# Designing a nanobody against a phage gp6-like head-tail connector protein

The target is a phage gp6-like head-tail connector protein from an uncultured archaeon.

Target sequence: MATIFNTPQDVERAIAVIEWSRQYMEMNQAHISKIEYVQASLLLLRRAAGTTADLPEDRAQLVASTLKNCIKFHDLNSAEPIDPAWVSSLPALQGVRADWF

Starting nanobody, numbered sequentially along the chain: QVQLQESGGGLVAAGGSLRLSCAASGNISGVVFYGWYRQAPGKERELVASINRKGYTNYADSVKGRFTISRDNAKNTVYLAMASLKPEDTAVYYCAALVLPSPGLPPSRRKPHLYWGQGTQVTVSS

Modelled complex:
């Protein structure tokens, strides 16, 4: 089991960030090859809502990779970035490769 | 609300060129991308090209190398330059804008909105 998030609020924030990318991809029909990872990560996190989302290591790696790529995607497409202080507070994202975009 | 008005459609011979324009007005500060879509009779509407806030573009495979999306931020206008036109490019072309609110907002304020223009006809004759 591995933990990415410090608080249940981090899990809710992660859901919102990943959902943002899902909506963009479905409406633009861009990067649709990534949609299955986005949907799988949302399923895992929504099932873990109200917790810090302790996951098996392979699922934790999927969620961390998805989240970091969705943060990058959001920041490429938005006027304001996802709060960098929040992103830095999640040490499990350190060293995660964000190369979908 | 976002209002979109297309112009520049018409009849053109195969191999010819056209430039479509889309004037955007209203509350456009939240637009994350503009896109051109097209719909031929009996077919589903499909994305042709999109451009995001930072100027990154995406194209359908069927138009790569022939079509160019661009924008003029001073005029709030998005363009689709179409070259080497083929009869299969015949369709109504629609401008679209996506407003996608910040994920930091409460859920009730995160609803996406996709706005459409009225469309402009492009007809490519042999």
């Amino acid at each position: 089991m591995a933990t990415i998030f410090n608080t249940p609020q981090d899990v809710e924030r992660a859901i919102a960030v990943i959902e943002w990318s899902r909506q963009y991809m479905e409406m633009n029909q861009a990067h649709i090859s990534k949609i299955e990872y986005v949907q799988a990560s949302l399923l895992l996190l929504r099932r873990a809502a109200g917790t810090t989302a302790d996951l098996p290591e392979d699922r934790a790696q999927l969620v961390a990779s998805t989240l970091k790529n969705c943060i990058k995607f959001h920041d490429l497409n938005s006027a304001e970035p996802i709060d960098p202080a929040w992103v830095s507070s999640l040490p499990a994202l350190q060293g995660v490769r964000a190369d979908w975009f | 609300q976002v209002q979109l008005q297309e112009s520049g459609g018409g009849l053109v011979a195969a191999g010819g060129s056209l430039r479509l324009s889309c004037a955007a007005s209203g509350n456009i500060s939240g637009v994350v991308f503009y896109g051109w879509y097209r719909q031929a009779p009996g077919k589903e509407r499909e994305l042709v090209a999109s451009i995001n806030r930072k100027g990154y573009t995406n194209y359908a495979d069927s138009v790569k190398g022939r079509f160019t999306i661009s924008r003029d931020n001073a005029k709030n206008t998005v363009y689709l330059a179409m070259a080497s036109l083929k009869p299969e490019d015949t369709a109504v072309y629609y401008c679209a804008a996506l407003v996608l609110p910040s994920p930091g907002l409460p859920p009730s304020r995160r609803k996406p909105h996709l706005y459409w223009g009225q469309g402009t006809q492009v007809t490519v004759s042999s």

All structures here are computed, and every verdict on binding comes from a prediction rather than a measurement.

## Candidate 1: S50D and L100F

The binder's Ser50, in CDR2, hydrogen-bonds to target Asn28. Leu100, in CDR3, lies against the target's Trp20, Gln23 and Tyr24, and its backbone bonds to Trp20. Replacing both is expected to hurt badly, and no reliable complex emerges. A charge beside Asn28 or a ring in leucine's space could be responsible.

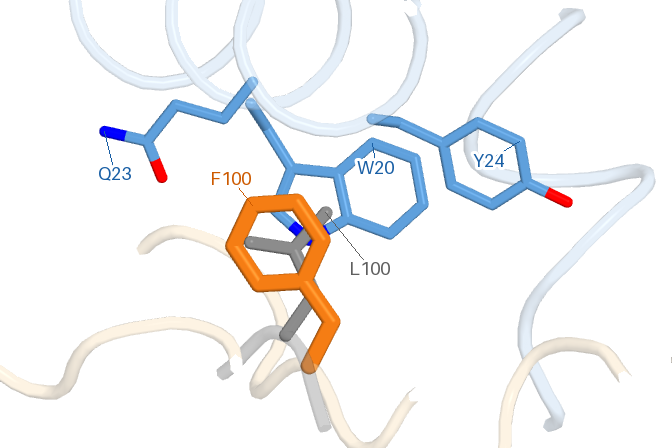
L100F near target Trp20, Gln23 and Tyr24, with the old side chain gray, the new one orange and target residues blue. Dashes in these pictures mark polar contacts in a single prediction; only those that persist from model to model count as bonds in the text.

## Candidate 2: V32W and N58I

Val32 in CDR1 rests on target Tyr24, while Asn58 in CDR2 only grazes target Asn28 and Ala30. The prediction is that this pair hurts severely, leaving the binding mode uncertain. Tryptophan may be too large for valine's place, though the isoleucine cannot be cleared of blame.

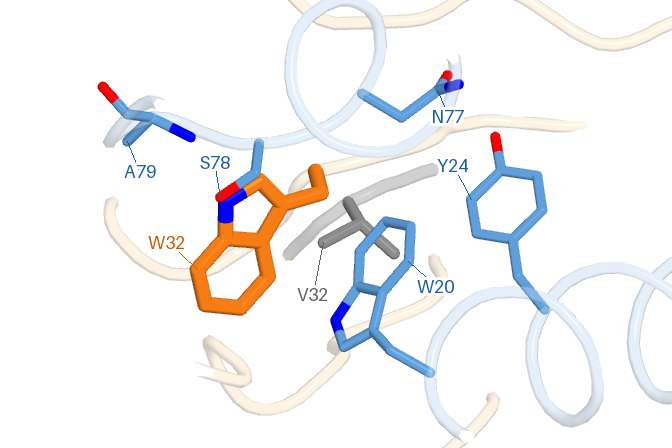
V32W with target Trp20, Tyr24 and Asn77 to Ala79.

## Candidate 3: L98F

Leu98 in CDR3 contacts the target's helical residues Tyr24 and Met27. Phenylalanine here is expected to help, and this candidate becomes the current lead. The ring meets target Gln23 and Met27, and the binder's Phe33 now reaches Met27 while its Pro112 lets go of it. Aromatic faces suit methionine's polarizable side chain, which may explain the gain.

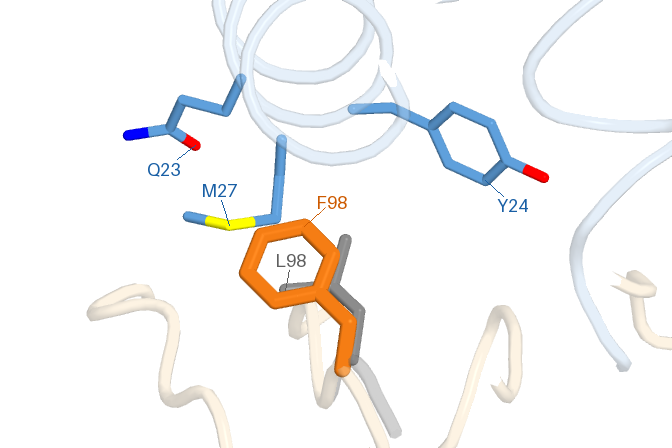
L98F beside target Gln23, Tyr24 and Met27.

## Candidate 4: S29F

The binder's Ser29, in CDR1, has no lasting contact with the target. Phenylalanine is expected to make little difference, so the current lead stays. The ring finds no partner either. Elsewhere, binder Ser102 bonds to target His74 and binder Leu105 touches target Arg13, without evident benefit.

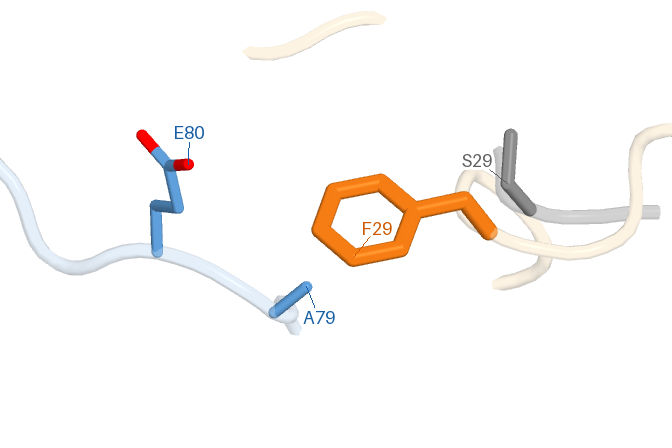
S29F with target Ala79 and Glu80.

## Candidate 5: K54R

Lys54 in CDR2 leans on target Leu76 and hydrogen-bonds to the backbone of Asp75. The swap is expected neither to help nor to hurt, and is not kept. Arginine still touches Leu76 and bonds to that residue's backbone instead, while binder Arg53 loses its packing with target Asn77. One long, positive side chain seems to serve much like the other.

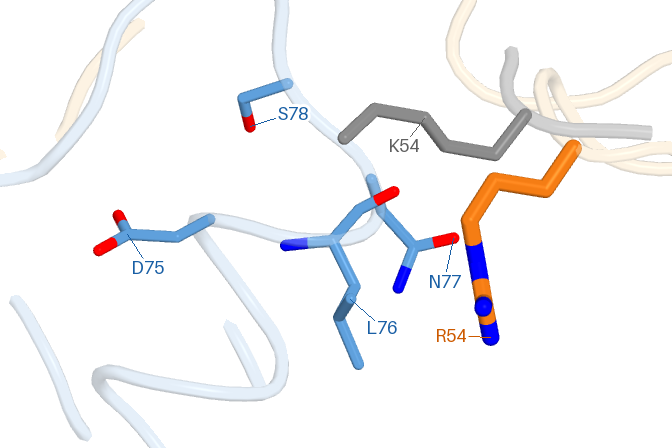
K54R beside target Asp75 to Ser78.

## Candidate 6: F33S and L100P

The binder's Phe33 covers target Tyr24, Met27 and Asn28, and its Leu100 sits against Trp20, Gln23 and Tyr24. Together the replacements are expected to hurt greatly, and the model cannot settle on a placement. Both remove hydrophobic surface from the same helix, and proline also constrains a backbone that had bonded to target Trp20. Either could be enough.

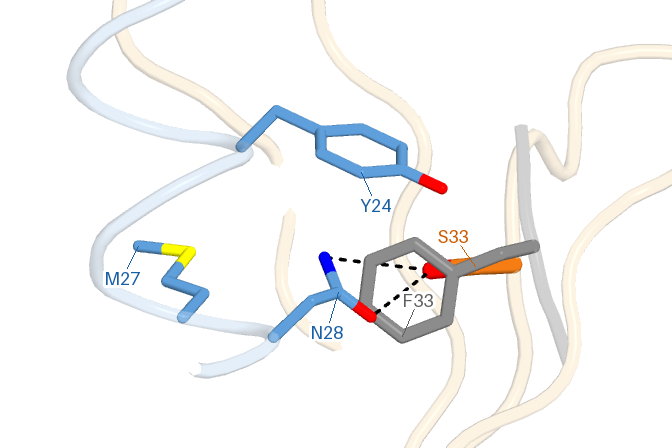
F33S with target Tyr24, Met27 and Asn28.

## Candidate 7: K54Y and N58S

Binder Lys54 touches target Leu76 and the backbone of Asp75, while binder Asn58 skims the target's Asn28, Gln29 and Ala30. This combination is expected to help, and both replacements enter the current lead. Tyr54 lies across target Leu76 and Ser78 and hydrogen-bonds to the Ser78 backbone, whereas Ser58 remains marginal. A ring with a polar tip plausibly suits this helix end, although the pair cannot be separated here.

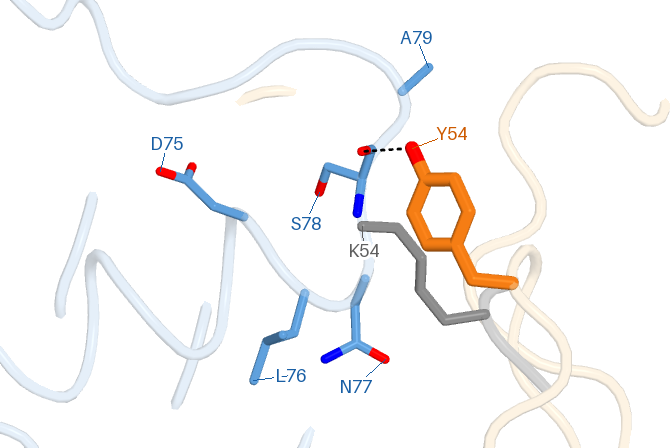
K54Y beside target Asp75 to Ala79.

## Candidate 8: R53W and Y54Q

Arg53 in CDR2 runs along target Asn77, Ser78 and Ala79, bonding to the Asn77 backbone. Its neighbor Tyr54 engages target Leu76 and Ser78. Changing both is expected to hurt, so the current lead stands.

Trp53 keeps the packing but not the hydrogen bond. Gln54 still touches Leu76 and bonds to the backbones of Asp75 and Leu76, but leaves Ser78. These losses may outweigh both the new bonds and the contacts that binder Leu105 gains with target Glu12 and Arg13.

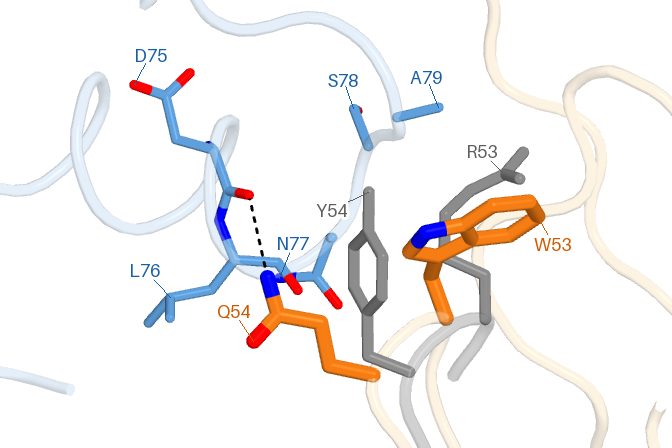
Y54Q and R53W along target Asp75 to Ala79.

## Candidate 9: F33P and L114K

Binder Phe33 sits over target Tyr24, Met27 and Asn28, and Leu114 in CDR3 just brushes Met27. These replacements are expected to do serious harm, with no dependable docking. Losing the ring is the likelier cause, since Leu114 makes so little contact, but a lysine near Met27 may add to the damage.

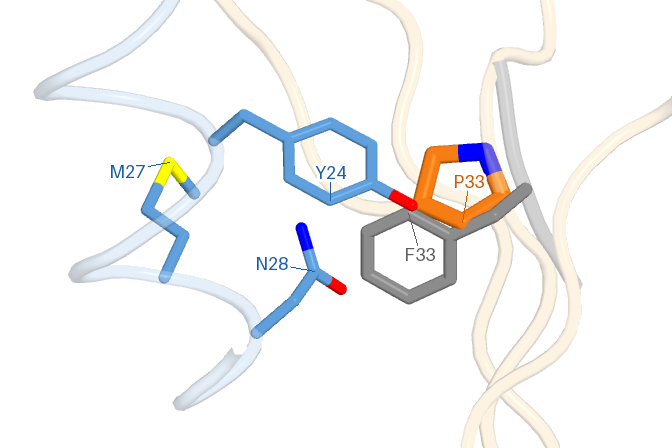
F33P with target Tyr24, Met27 and Asn28.

## Candidate 10: F98W and P112D

In CDR3, Phe98 contacts target Gln23 and Met27, and Pro112 also meets Gln23. The model expects the pair to hurt heavily and gives no trustworthy complex. Tryptophan may overfill the space, or aspartate may loosen the loop while bringing a negative charge toward target Glu26.

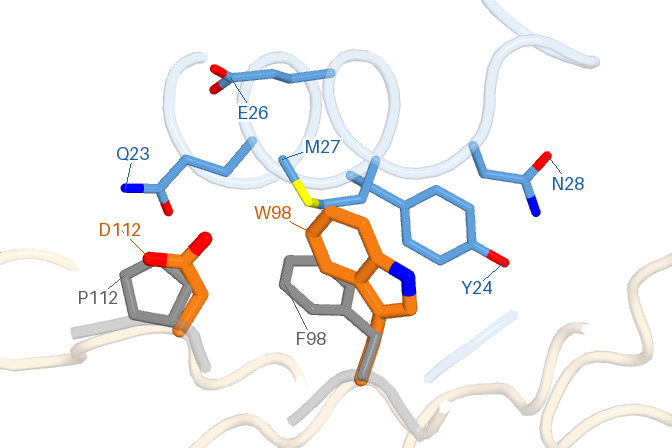
F98W and P112D laid onto the earlier design's pose, near target Gln23, Tyr24, Glu26, Met27 and Asn28.

## Candidate 11: N52Y and F98K

Asn52 in CDR2 hydrogen-bonds to target Asn77 and the backbone of Leu76, while binder Phe98 rests on Gln23 and Met27. This candidate is expected to hurt binding sharply, and its position on the target is unresolved. Tyrosine is unlikely to reproduce asparagine's short-range bonds, and lysine puts a charge where a ring met methionine. Their shares are unknown.

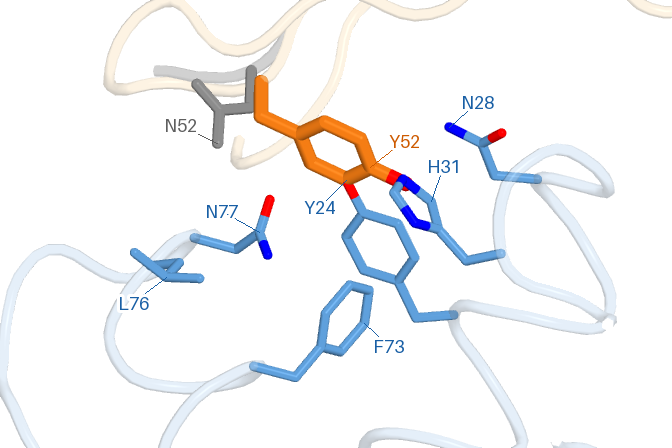
N52Y laid onto the earlier design's pose, among target Tyr24, Asn28, His31, Phe73, Leu76 and Asn77.

## Candidate 12: G55D

Gly55 in CDR2 makes no consistent contact with the target. Aspartate is expected to leave binding about where it is, and is not carried forward. It stays clear of the target too, which probably explains why the charge is tolerated.

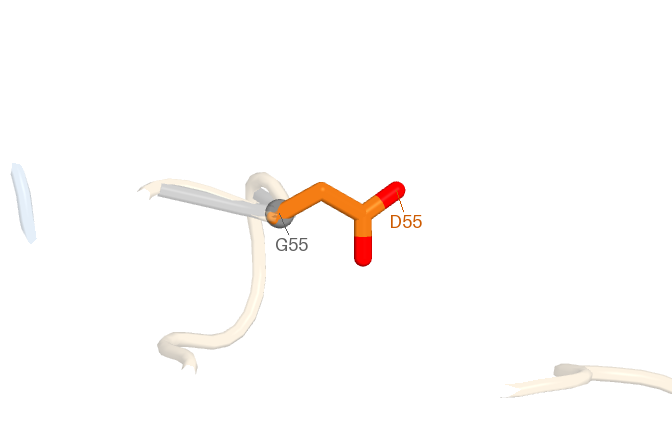
G55D, with no target residue close enough to draw.

## Candidate 13: P103R

Pro103 in CDR3 nestles among the target's Ala16, Val17, Trp20, His74 and Ile82. On its own, arginine is expected to hurt drastically, and no convincing arrangement remains. This largely nonpolar pocket seems suited to a compact ring, with little room or compensation for a long, charged side chain.

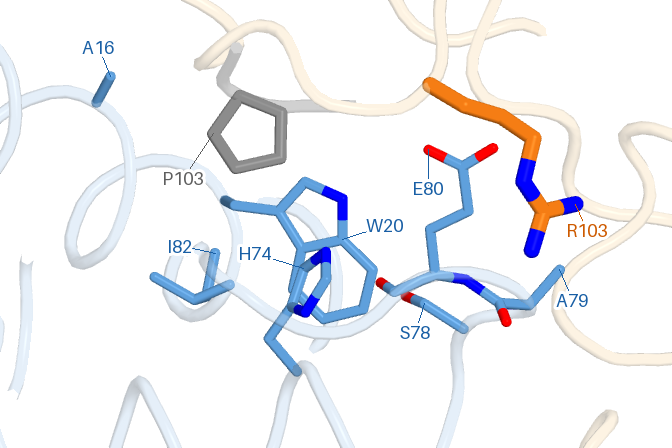
P103R laid onto the earlier design's pose, with target residues including Ala16, Trp20, His74 and Ile82.

## Candidate 14: G104S and R109E

Gly104 and Arg109 both lie in CDR3, and neither holds a steady contact with the target. Replacing them is expected to help, and the current lead takes up both. Ser104 and Glu109 also stay off the target, so contacts do not explain the gain. A change in loop flexibility or overall charge is possible.

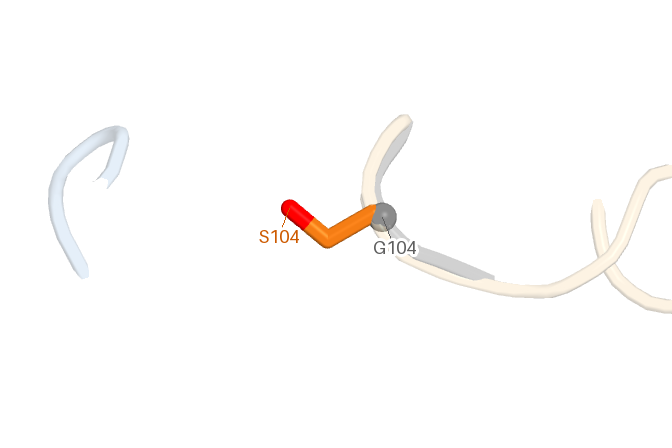
G104S, with no target residue near enough to show.

## Candidate 15: Y54F and P103S

Binder Tyr54 lies on target Leu76 and Ser78 and bonds to the Ser78 backbone, while binder Pro103 fills the pocket beside Trp20. The pair is expected to hurt by a wide margin.

Phe54 touches target Leu76, Asn77 and Ser78 but has no hydroxyl and loses the bond. Ser103 keeps target Ala16, Val17 and Trp20 but gives up His74 and Ile82, and the backbone bond from binder Leu100 to Trp20 disappears. A half-filled pocket and a looser loop could account for much of this, though the missing hydroxyl may also matter.

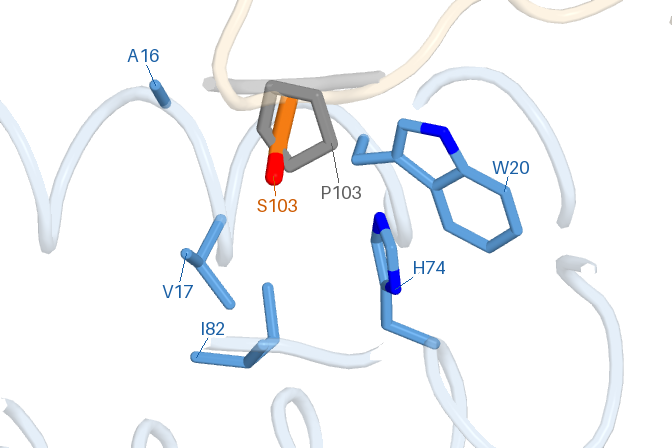
P103S among target Ala16, Val17, Trp20, His74 and Ile82.

## Candidate 16: F33N and F98E

The binder's Phe33 and Phe98 share target Met27, with the former also touching Tyr24 and Asn28, and the latter Gln23. Here the replacements are expected to hurt profoundly, and the nanobody cannot be placed with confidence. Polar and charged side chains are probably poor substitutes for the aromatic cover around the methionine.

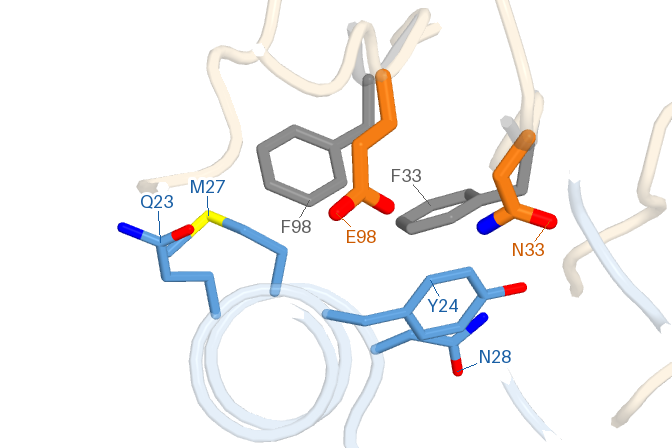
F33N and F98E laid onto the earlier design's pose, beside target Gln23, Tyr24, Met27 and Asn28.

## Candidate 17: V32P

In the current lead, binder Val32 touches target Trp20 and Tyr24. Proline is expected to hurt a great deal. It keeps both contacts, but the binder's framework residue Tyr37 loses its bond to the backbone of target Met27, and binder Tyr54 comes away from Ser78 altogether. Proline's restricted backbone may reshape CDR1 and shift how the whole nanobody sits.

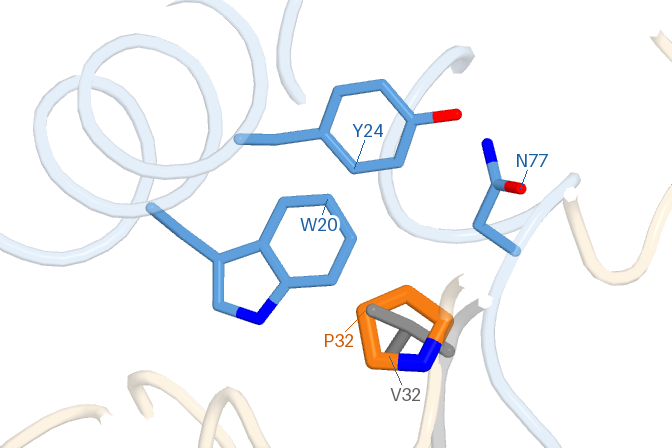
V32P with target Trp20, Tyr24 and Asn77.

## Candidate 18: Y54R

The binder's Tyr54 spans target Leu76 and Ser78, with a hydrogen bond to the Ser78 backbone. Arginine in its place is expected to hurt, and is dropped.

Arg54 retains only Leu76. Binder Asn52 trades its bond to the Leu76 backbone for one to target Tyr24, and binder Tyr56 gains target His31. Meanwhile, the binder's Tyr37 loses its bond to Met27 and its Phe98 leaves Gln23. Tyrosine's reach to Ser78 appears to steady the wider interface, which supports a role for it in candidate 7.

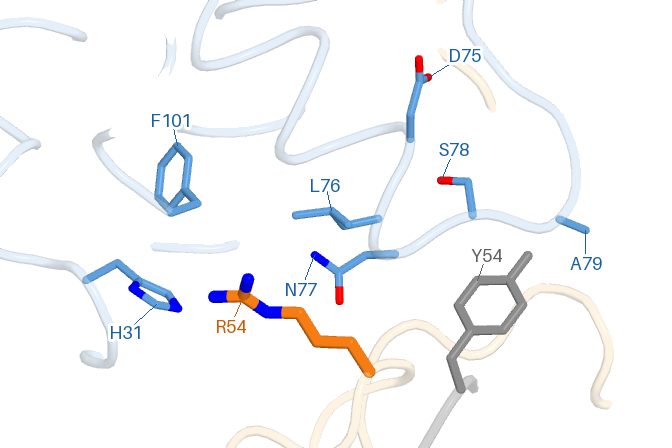
Y54R with target residues including His31 and Asp75 to Ala79.

## The final design

The best design is candidate 14, which carries K54Y, N58S, L98F, G104S and R109E. Its modelled interface is confident, and it is predicted to bind far better than the starting nanobody.

Final sequence: QVQLQESGGGLVAAGGSLRLSCAASGNISGVVFYGWYRQAPGKERELVASINRYGYTSYADSVKGRFTISRDNAKNTVYLAMASLKPEDTAVYYCAAFVLPSPSLPPSERKPHLYWGQGTQVTVSS

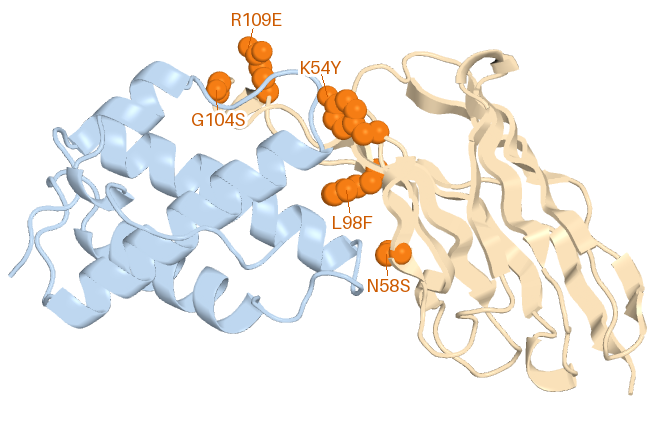
The whole final complex, with the target pale blue, the binder pale orange and the side chains that differ from the start as orange spheres.

## What this target wants from a binder

The predictions favor hydrophobic cover for the target helix bearing Trp20, Gln23, Tyr24 and Met27. The binder supplies it with valine at 32, leucine at 100 and phenylalanines at 33 and 98, with the clearest evidence at 98. The backbones of binder Leu100 and Pro101 bond to target Trp20, and the neighboring pocket prefers the compact proline at 103.

Around target Leu76 to Ala79, the predictions favor packing combined with hydrogen bonds, provided by binder Asn52, Arg53 and Tyr54. Tyrosine outperforms arginine at 54. The binder's Tyr37, Leu47 and Ser50 complete the interface at target Met27 and Asn28. Ser104 and Glu109 are favored as a pair for reasons the contacts leave open, while the replacements at binder positions 29 and 55 change little.

The clearest things to avoid are proline at binder position 32 and arginine at 103. The predictions also disfavor removing the ring at 33, placing a charge at 98, and adding bulk at 32, 52 or 100 or beyond phenylalanine at 98, but those warnings rest on paired replacements and are less certain.